The target was a CdiI immunity protein domain-containing protein from Alteromonadales, of which the sequence shown may represent a single domain. The binder was a nanobody (VHH), numbered here sequentially along its chain rather than by an antibody convention. Every structure and binding outcome described below was predicted by computation, and none was measured in an experiment.

Target sequence: MNRLQALNEIINFGSNLELAAIRIHEFPFDTDEELITINRHHVEKVLKMFISGEISDEQVEQWANFIEGREDLNYDVFGNLIYILANPVLEGKLSISKARKFLDAI

Starting nanobody sequence: QVQLQESGGGLVQPGGSLRLSCSASGSNSFIFKMGWYRQALGKQRELVANILGERLKTYIDSVKGRFTISRDNAKNMVYLQMNSLKPEDTAVYFCNAQAFNFRDFGKSVDYWGQGTQVTVSS

The two are predicted to dock like this:
């Protein structure tokens, strides 16, 4: 599993998530190159998985923290939303009501 | 298993400064975020500041411009420089470390120190 494959597995909550998580530590945080841009599909999937109960608010938080921590991920289009999801201590715990509002706004 | 040890707390007059240090020892793979929380008498523990990776720093509003968090990843150390201290900053300050748990993604492993007392009074 290469860097790009590991990033895609993590940002998509893929079936190889555990392997991708192990492999991503072999690749530095800092790089000269943005490899993936976070798009609407990525955000929609995560919010829908939360609403359906497939993932918890803590899993959404960890996903958002991962995105903010990686220089090889561009999340500018969704920067405000990713910040909110990454910082529930400051911005409030994610609820199903909030997640539905976020889905409507994107 | 990670153990966190705080140091640098104490008694200081209003307007004074303290520097808190936290060392991490033991198995600490996948730590992505470290930070400082505080708990005043009779209150719930609250975030003060955290640092994600090596660069993304977040502060609560009441400490912005007065407190600075920094991290030395090579030594697994985090620091909190606390300037212009006020009586309302009086609390036990706890070091926190968060690790990814990718086997059950989203169930982070939180590690806590024992706390160090900071008292700001004239």
């Amino acid at each position: 599993m290469n860097r790009l494959q590991a990033l895609n597995e993590i940002i998509n909550f893929g079936s190889n998530l555990e392997l991708a998580a192990i492999r991503i530590h072999e690749f530095p945080f800092d790089t000269d190159e943005e490899l993936i841009t976070i798009n609407r599909h990525h955000v929609e999937k995560v919010l829908k998985m939360f609403i359906s109960g497939e993932i918890s608010d803590e899993q959404v938080e960890q996903w958002a923290n991962f995105i903010e921590g990686r220089e090889d991920l561009n999340y500018d289009v969704f920067g405000n939303l990713i910040y909110i999801l990454a910082n529930p201590v400051l911005e409030g715990k994610l609820s199903i009501s909030k997640a539905r509002k976020f889905l409507d706004a994107i | 298993q990670v153990q966190l040890q705080e140091s640098g707390g104490g008694l200081v007059q209003p307007g004074g400064s303290l520097r808190l240090s936290c060392s991490a020892s033991g198995s600490n793979s996948f730590i992505f975020k470290m930070g400082w929380y505080r708990q005043a008498l009779g209150k719930q523990r609250e975030l003060v500041a955290n640092i994600l990776g090596e660069r993304l720093k977040t502060y609560i509003d009441s400490v912005k411009g007065r407190f600075t968090i920094s991290r030395d990843n090579a030594k697994n150390m985090v620091y909190l420089q606390m300037n212009s201290l006020k009586p309302e900053d009086t609390a036990v300050y706890f070091c926190n470390a968060q690790a990814f748990n990718f086997r059950d993604f989203g169930k982070s492993v939180d590690y806590w120190g024992q706390g160090t007392q900071v008292t700001v009074s004239s």

The site on the target was largely helical. Its helices supplied Leu17, Glu18, Ala21 and His25, a stretch comprising Glu58, Gln59, Gln62, Asn65, Phe66, Glu68 and Gly69, and, further along the chain, Tyr83, Ala86, Val89 and Leu90. Loops added Phe13, Glu71, Tyr75 and Asn87. The starting nanobody could not be placed on the target with confidence. It served as the initial lead, and each mutant was built from, and compared with, the current lead.

The first mutant combined p.Leu56Glu in CDR2 with p.Phe105Pro in CDR3, and its predicted binding was weaker. Neither it nor its parent had a reliable pose, so contacts could not explain the difference. In general, proline constrains a loop and glutamate adds a negative charge, but the two effects could not be separated here.

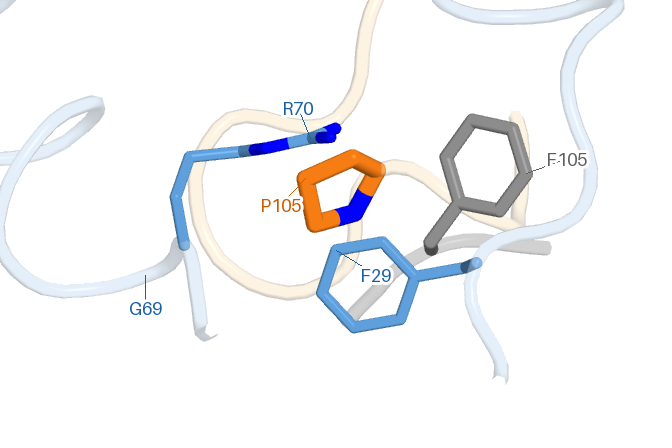
The nanobody mutation p.Phe105Pro is shown near target Phe29, Gly69 and Arg70, with the old binder laid onto the new pose, the old side chain in gray, the new one in orange and target residues in blue. In every panel, a dashed line is a polar contact in that particular model; the discussion ignores those that don't recur across predictions.

Pairing p.Lys33Ile in CDR1 with p.Leu52His in CDR2 also weakened predicted binding. One mutation removed a charged hydrogen-bond donor, and the other put a polar ring in place of a hydrocarbon side chain. The placement stayed uncertain, and neither could be singled out.

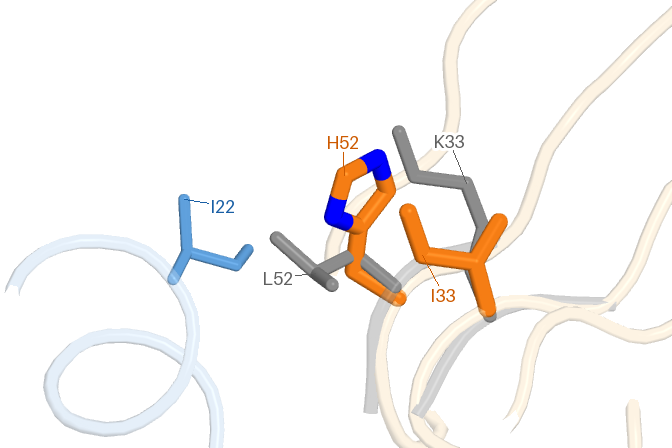
The mutations p.Leu52His and p.Lys33Ile are shown with target Ile22, the old binder laid onto the new pose.

With p.Gly53Ser in CDR2 and p.Phe102Asp in CDR3, predicted binding was again weaker than that of the starting nanobody. The mutant gave up a flexible glycine and traded an aromatic ring for a small acid, but there was still no dependable interface from which to read a cause.

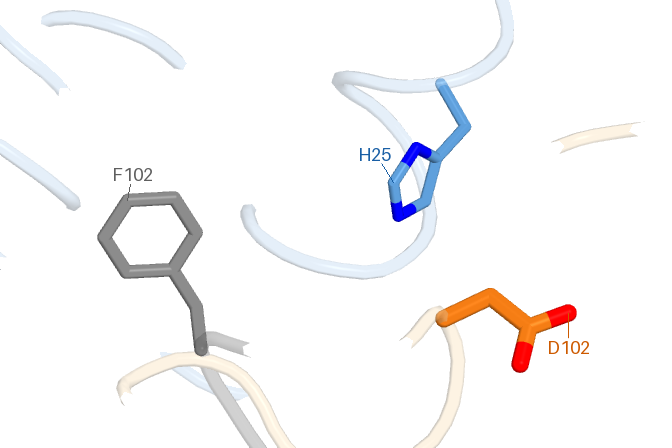
The mutation p.Phe102Asp is shown with target His25, the old binder laid onto the new pose.

The single CDR3 mutation p.Arg103Gly left predicted binding about the same. Removing this long, basic side chain did nothing to settle the pose, and the starting nanobody remained the current lead.

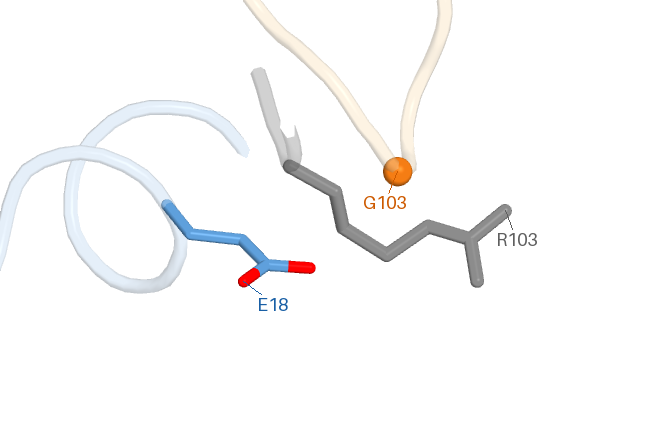
The mutation p.Arg103Gly is shown with target Glu18.

Predicted binding was stronger with p.Thr58Ala in CDR2. A credible pose now emerged, in which Ala58 lightly touched target Tyr83 and Leu90. Threonine branches close to the backbone and carries a hydroxyl, whereas alanine presents only a methyl group, which may have fitted more easily against these largely nonpolar neighbors. This mutant became the current lead.

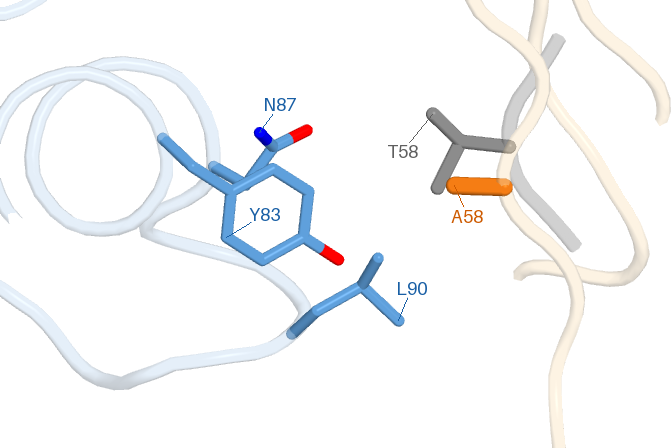
The mutation p.Thr58Ala is shown with target Tyr83, Asn87 and Leu90.

A mutant carrying p.Ala58Leu and p.Phe102Met had much weaker predicted binding. In the lead, Ala58 had grazed target Tyr83 and Leu90, while Phe102 had rested on target Ala21. The mutant could no longer be placed reliably. Crowding by leucine would be consistent with the earlier preference for alanine over threonine, although the loss of the ring at position 102 could also have contributed.

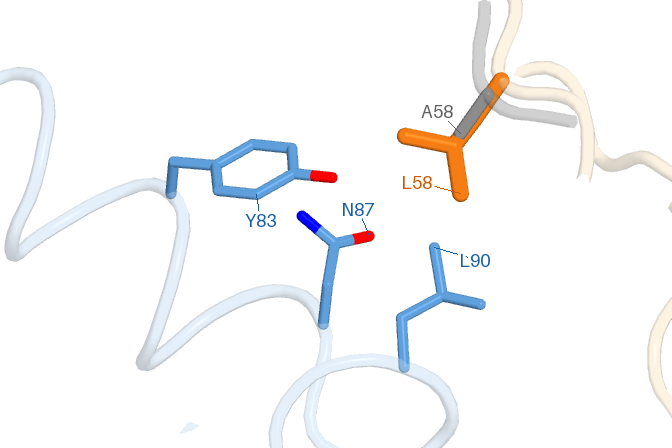
The mutation p.Ala58Leu is shown with target Tyr83, Asn87 and Leu90.

Together, p.Leu56Tyr in CDR2 and p.Lys107His in CDR3 made predicted binding weaker. Leu56 had lain against target Glu68, and Lys107 had made glancing contact with target Glu58 and Gln62, but the mutant had no well-defined pose. Tyrosine may have been too large, or the lysine's charge may have been useful near Glu58. The lead was kept.

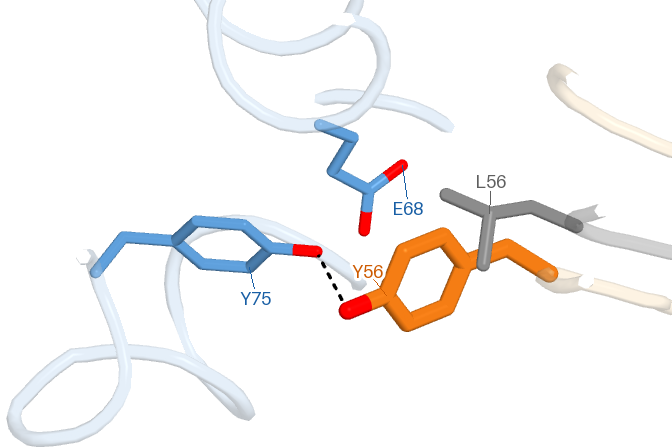
The mutation p.Leu56Tyr is shown with target Glu68 and Tyr75.

The combination of p.Leu52Asn in CDR2 and p.Asp104Arg in CDR3 gave stronger predicted binding. Leu52 had simply leaned on target Asn65 and Glu68, whereas Asn52 formed hydrogen bonds to both the side chain and the backbone of Asn65. An amide is about the size of a leucine side chain but can satisfy polar partners. Asp104 had made no lasting contact, while Arg104 brushed target Glu18 and Gln59, so the charge reversal may also have suited this acidic neighborhood. The credit could not be divided, and both mutations passed into the current lead.

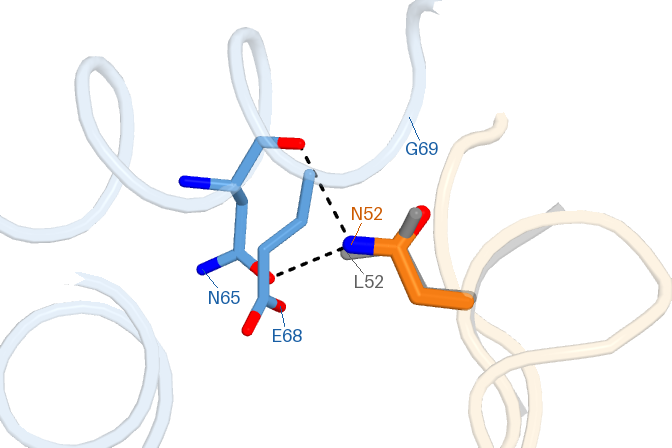
The mutation p.Leu52Asn is shown with target Asn65, Glu68 and Gly69.

Introducing p.Leu56His made predicted binding much stronger. Like the leucine before it, His56 lay against target Glu68, but it also formed a hydrogen bond to that residue's backbone. Nearby, the nanobody's Asn52 gained a hydrogen bond to Glu68. The compact imidazole ring apparently offered both packing surface and a donor at a suitable distance, a combination that glutamate and the longer tyrosine may have lacked, though neither had been tried alone. His56 was carried forward in the current lead.

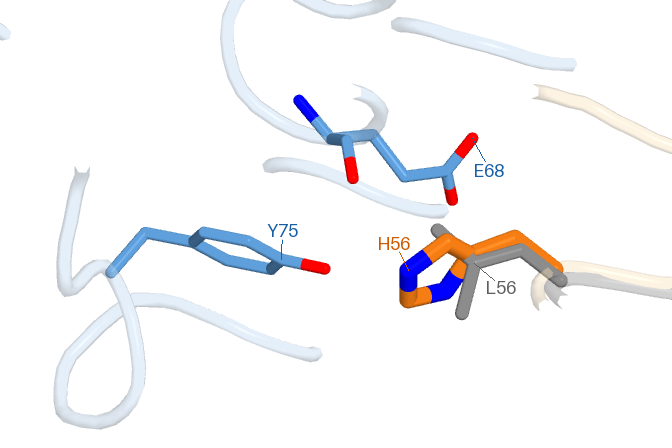
The mutation p.Leu56His is shown with target Glu68 and Tyr75.

On its own, p.Phe102Met weakened predicted binding. Phe102 had been seated on target Ala21 and His25, and methionine kept both partners while also reaching Ile22. Elsewhere in the nanobody, Asn52 gained packing against target Glu68, but Phe100 lost its contact with target Asn65. Touching more residues was therefore no guarantee of a better result. A flat, rigid ring probably matched this helical surface better than a flexible chain did.

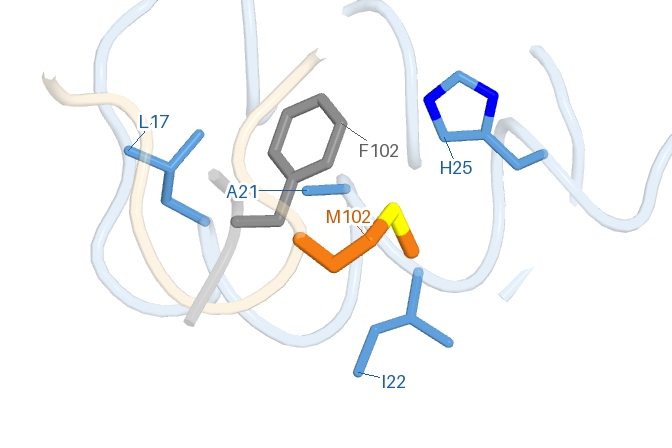
The mutation p.Phe102Met is shown with target Leu17, Ala21, Ile22 and His25.

When p.Gly53Ser accompanied p.Phe102Met, predicted binding was much weaker than that of the current lead. Met102 retained target His25 but not Ala21. Position 53 made no persistent contact as either glycine or serine, yet the loop around it lost its hold: the hydrogen bonds from Asn52 and His56 to the backbones of target Asn65 and Glu68 disappeared, as did the salt bridge from Arg55 to target Glu71. Since the methionine alone had cost less, the serine probably added to the damage, perhaps because CDR2 needed a backbone shape that glycine adopts more readily.

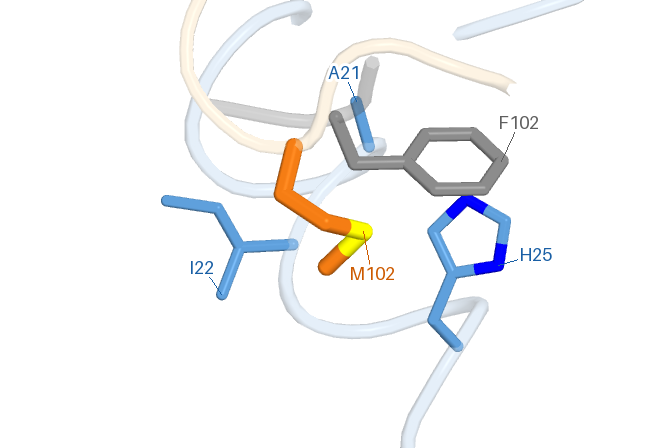
The mutation p.Phe102Met is shown with target Ala21, Ile22 and His25, the old binder laid onto the new pose.

Combining p.Gly53Ser with p.Phe100Ile in CDR3 likewise left predicted binding much weaker. In the lead, Phe100 had spread across target Gln62, Asn65 and Phe66, whereas the mutant had no trustworthy pose. Both major loops had been altered, so this comparison could not apportion the loss.

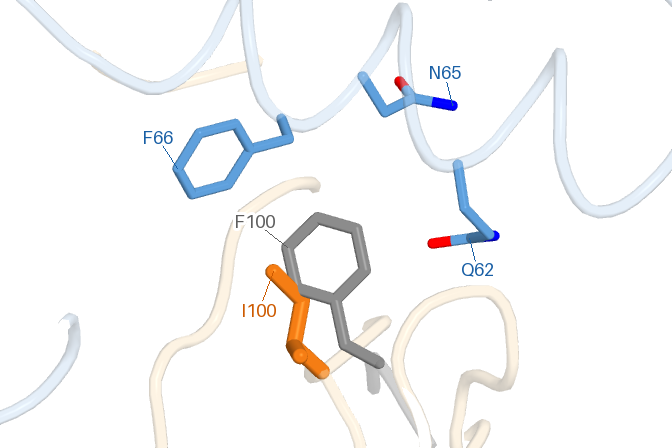
The mutation p.Phe100Ile, from the mutant also carrying p.Gly53Ser, is shown with target Gln62, Asn65 and Phe66.

Much weaker predicted binding also followed p.Phe100Ile alone. Ile100 left the patch formed by target Gln62, Asn65 and Phe66 and met His25 instead. The nanobody's Phe102 lost target Ala21 and its Phe105 lost target Phe13, and a new contact between its Phe30 and target Phe29 did not compensate. Isoleucine is hydrophobic too, so the result pointed to shape: the broad ring of Phe100 seemed to anchor CDR3 and position the other phenylalanines in the loop.

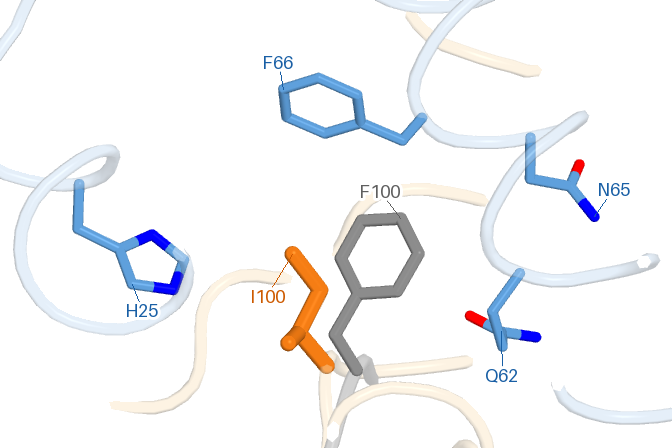
The mutation p.Phe100Ile is shown with target His25, Gln62, Asn65 and Phe66.

The CDR1 mutation p.Ile31Met led to weaker predicted binding. Ile31 had no stable target contact, while Met31 reached target His25. The nanobody also gained packing from Lys33 to target Asn65 and from Asn52 to target Glu68, along with a hydrogen bond from Asn50 to target Asn87. However, Phe102 lost His25, Phe32 lost Asn65, and the salt bridge between Arg55 and target Glu71 broke. The methionine may have competed with Phe102 for His25, shifting the interface at the expense of more valuable interactions.

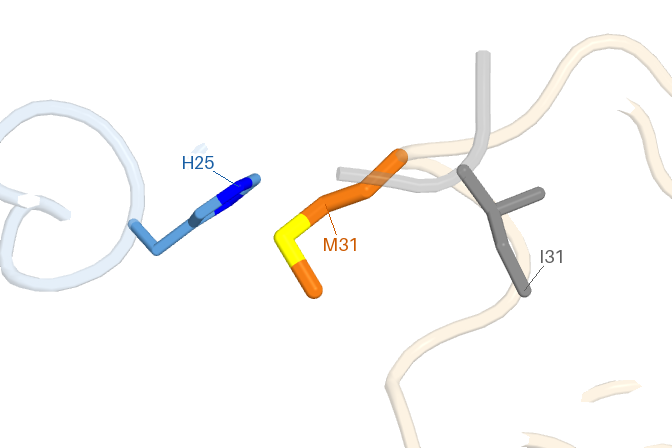
The mutation p.Ile31Met is shown with target His25, the old binder laid onto the new pose.

Predicted binding was much weaker for the mutant bearing p.Phe32Tyr in CDR1 and p.Asn52Tyr in CDR2. Phe32 had rested on target Asn65, and Asn52 had hydrogen-bonded to Asn65 and Glu68. With the two tyrosines, no convincing pose remained. Both mutations added bulk around the same target residue, and a large phenol would be unlikely to reproduce the short-range bonds of an amide, but neither mutation was tested separately.

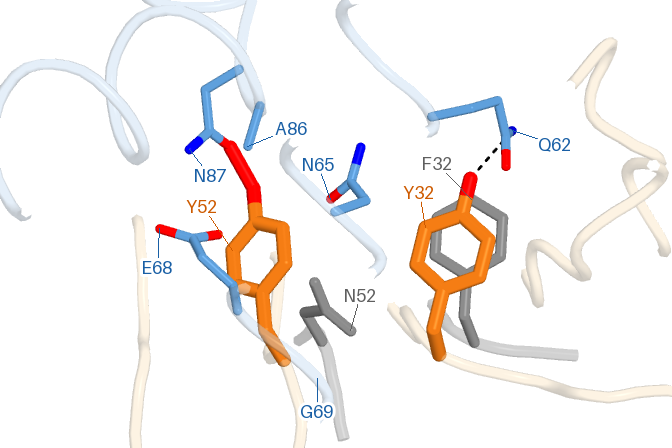
The mutations p.Asn52Tyr and p.Phe32Tyr are shown with target Gln62, Asn65, Glu68, Gly69, Ala86 and Asn87.

Reversing a CDR1 charge with p.Lys33Asp made predicted binding much weaker. Lys33 had formed hydrogen bonds to target Asn65 and Asn87 and to the backbone of Ala86, linking separate parts of the site. The mutant could not be positioned with confidence. Aspartate is shorter and normally accepts hydrogen bonds rather than donating them, so it presumably could not replace that bridge.

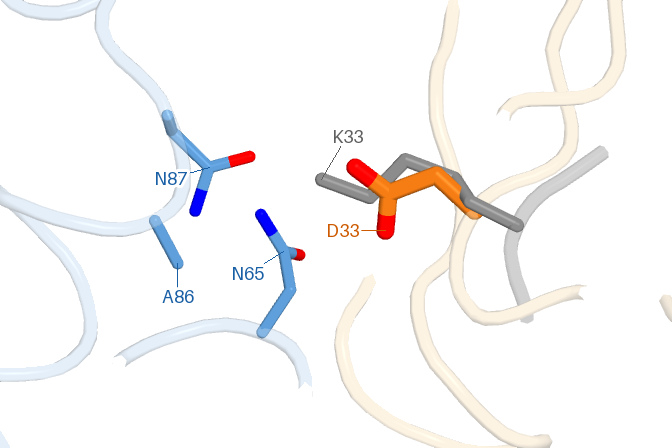
The mutation p.Lys33Asp is shown with target Asn65, Ala86 and Asn87.

After p.Gly106Leu in CDR3, predicted binding was essentially unchanged. Gly106 had skimmed target Gln59 and Gln62, whereas Leu106 formed a hydrogen bond to Gln62 through its backbone, as did the nanobody's Asn101. Arg103 gained contact with target Glu18, and Phe102 picked up target Phe66 while losing His25. The loop appeared to exchange one arrangement for another of similar value, and the mutation was not retained.

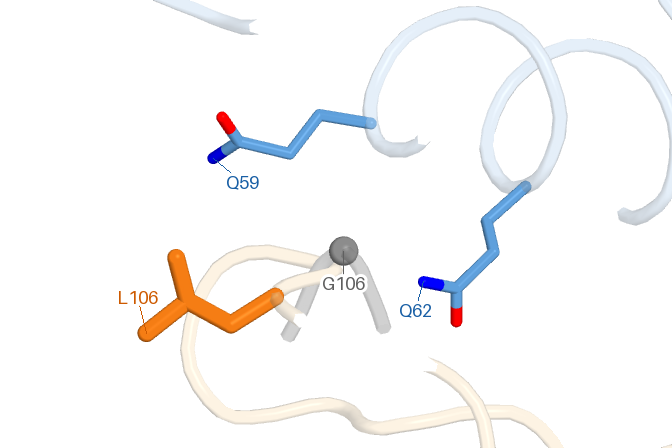
The mutation p.Gly106Leu is shown with target Gln59 and Gln62.

The best design overall was thus the lead carrying p.Leu52Asn, p.Leu56His, p.Thr58Ala and p.Asp104Arg. Its predicted binding was much stronger than that of the starting nanobody, although its modelled interface was only moderately confident.

Final nanobody sequence: QVQLQESGGGLVQPGGSLRLSCSASGSNSFIFKMGWYRQALGKQRELVANINGERHKAYIDSVKGRFTISRDNAKNMVYLQMNSLKPEDTAVYFCNAQAFNFRRFGKSVDYWGQGTQVTVSS

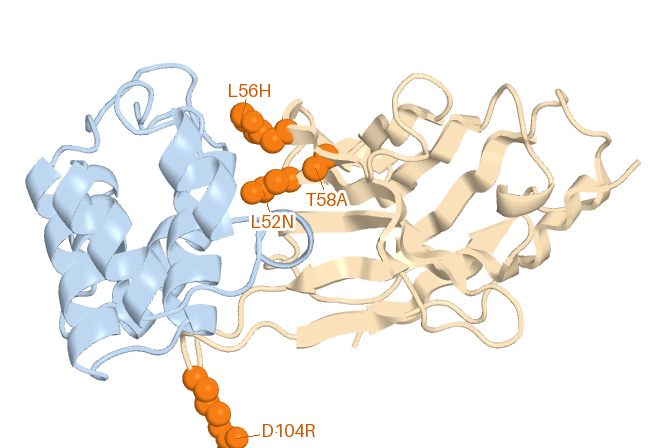
The whole final complex is shown with the target in pale blue, the nanobody in pale orange and the side chains that differ from the start as orange spheres.

Taken together, the predictions favored a binder that met the polar center of this site with well-placed hydrogen-bonding groups. These were a long, basic donor at position 33 for target Asn65, Ala86 and Asn87, a short amide at 52 for Asn65 and Glu68, and a compact histidine at 56 for Glu68, with Arg55 pairing with target Glu71. A small side chain suited position 58 against target Tyr83, and the framework's Leu47 covered target Val89 and Leu90. Arginine at 104 was compatible with target Glu18, though its own contribution was unresolved.

The rest of the modelled interface relied on aromatic rings. Phenylalanine was preferred at 100, over target Gln62, Asn65 and Phe66, and at 102, over target Ala21 and His25. In support, the nanobody's Phe30 lay on His25, Phe32 on Asn65, and Phe105 on Phe13 and Leu17. The predictions disfavored isoleucine at 100, methionine at 102 or 31, and an acid at 33. On the less direct evidence of paired mutations, they also argued against adding bulk at 52 or 58 and against replacing Gly53, which seemed to matter without steadily touching the target.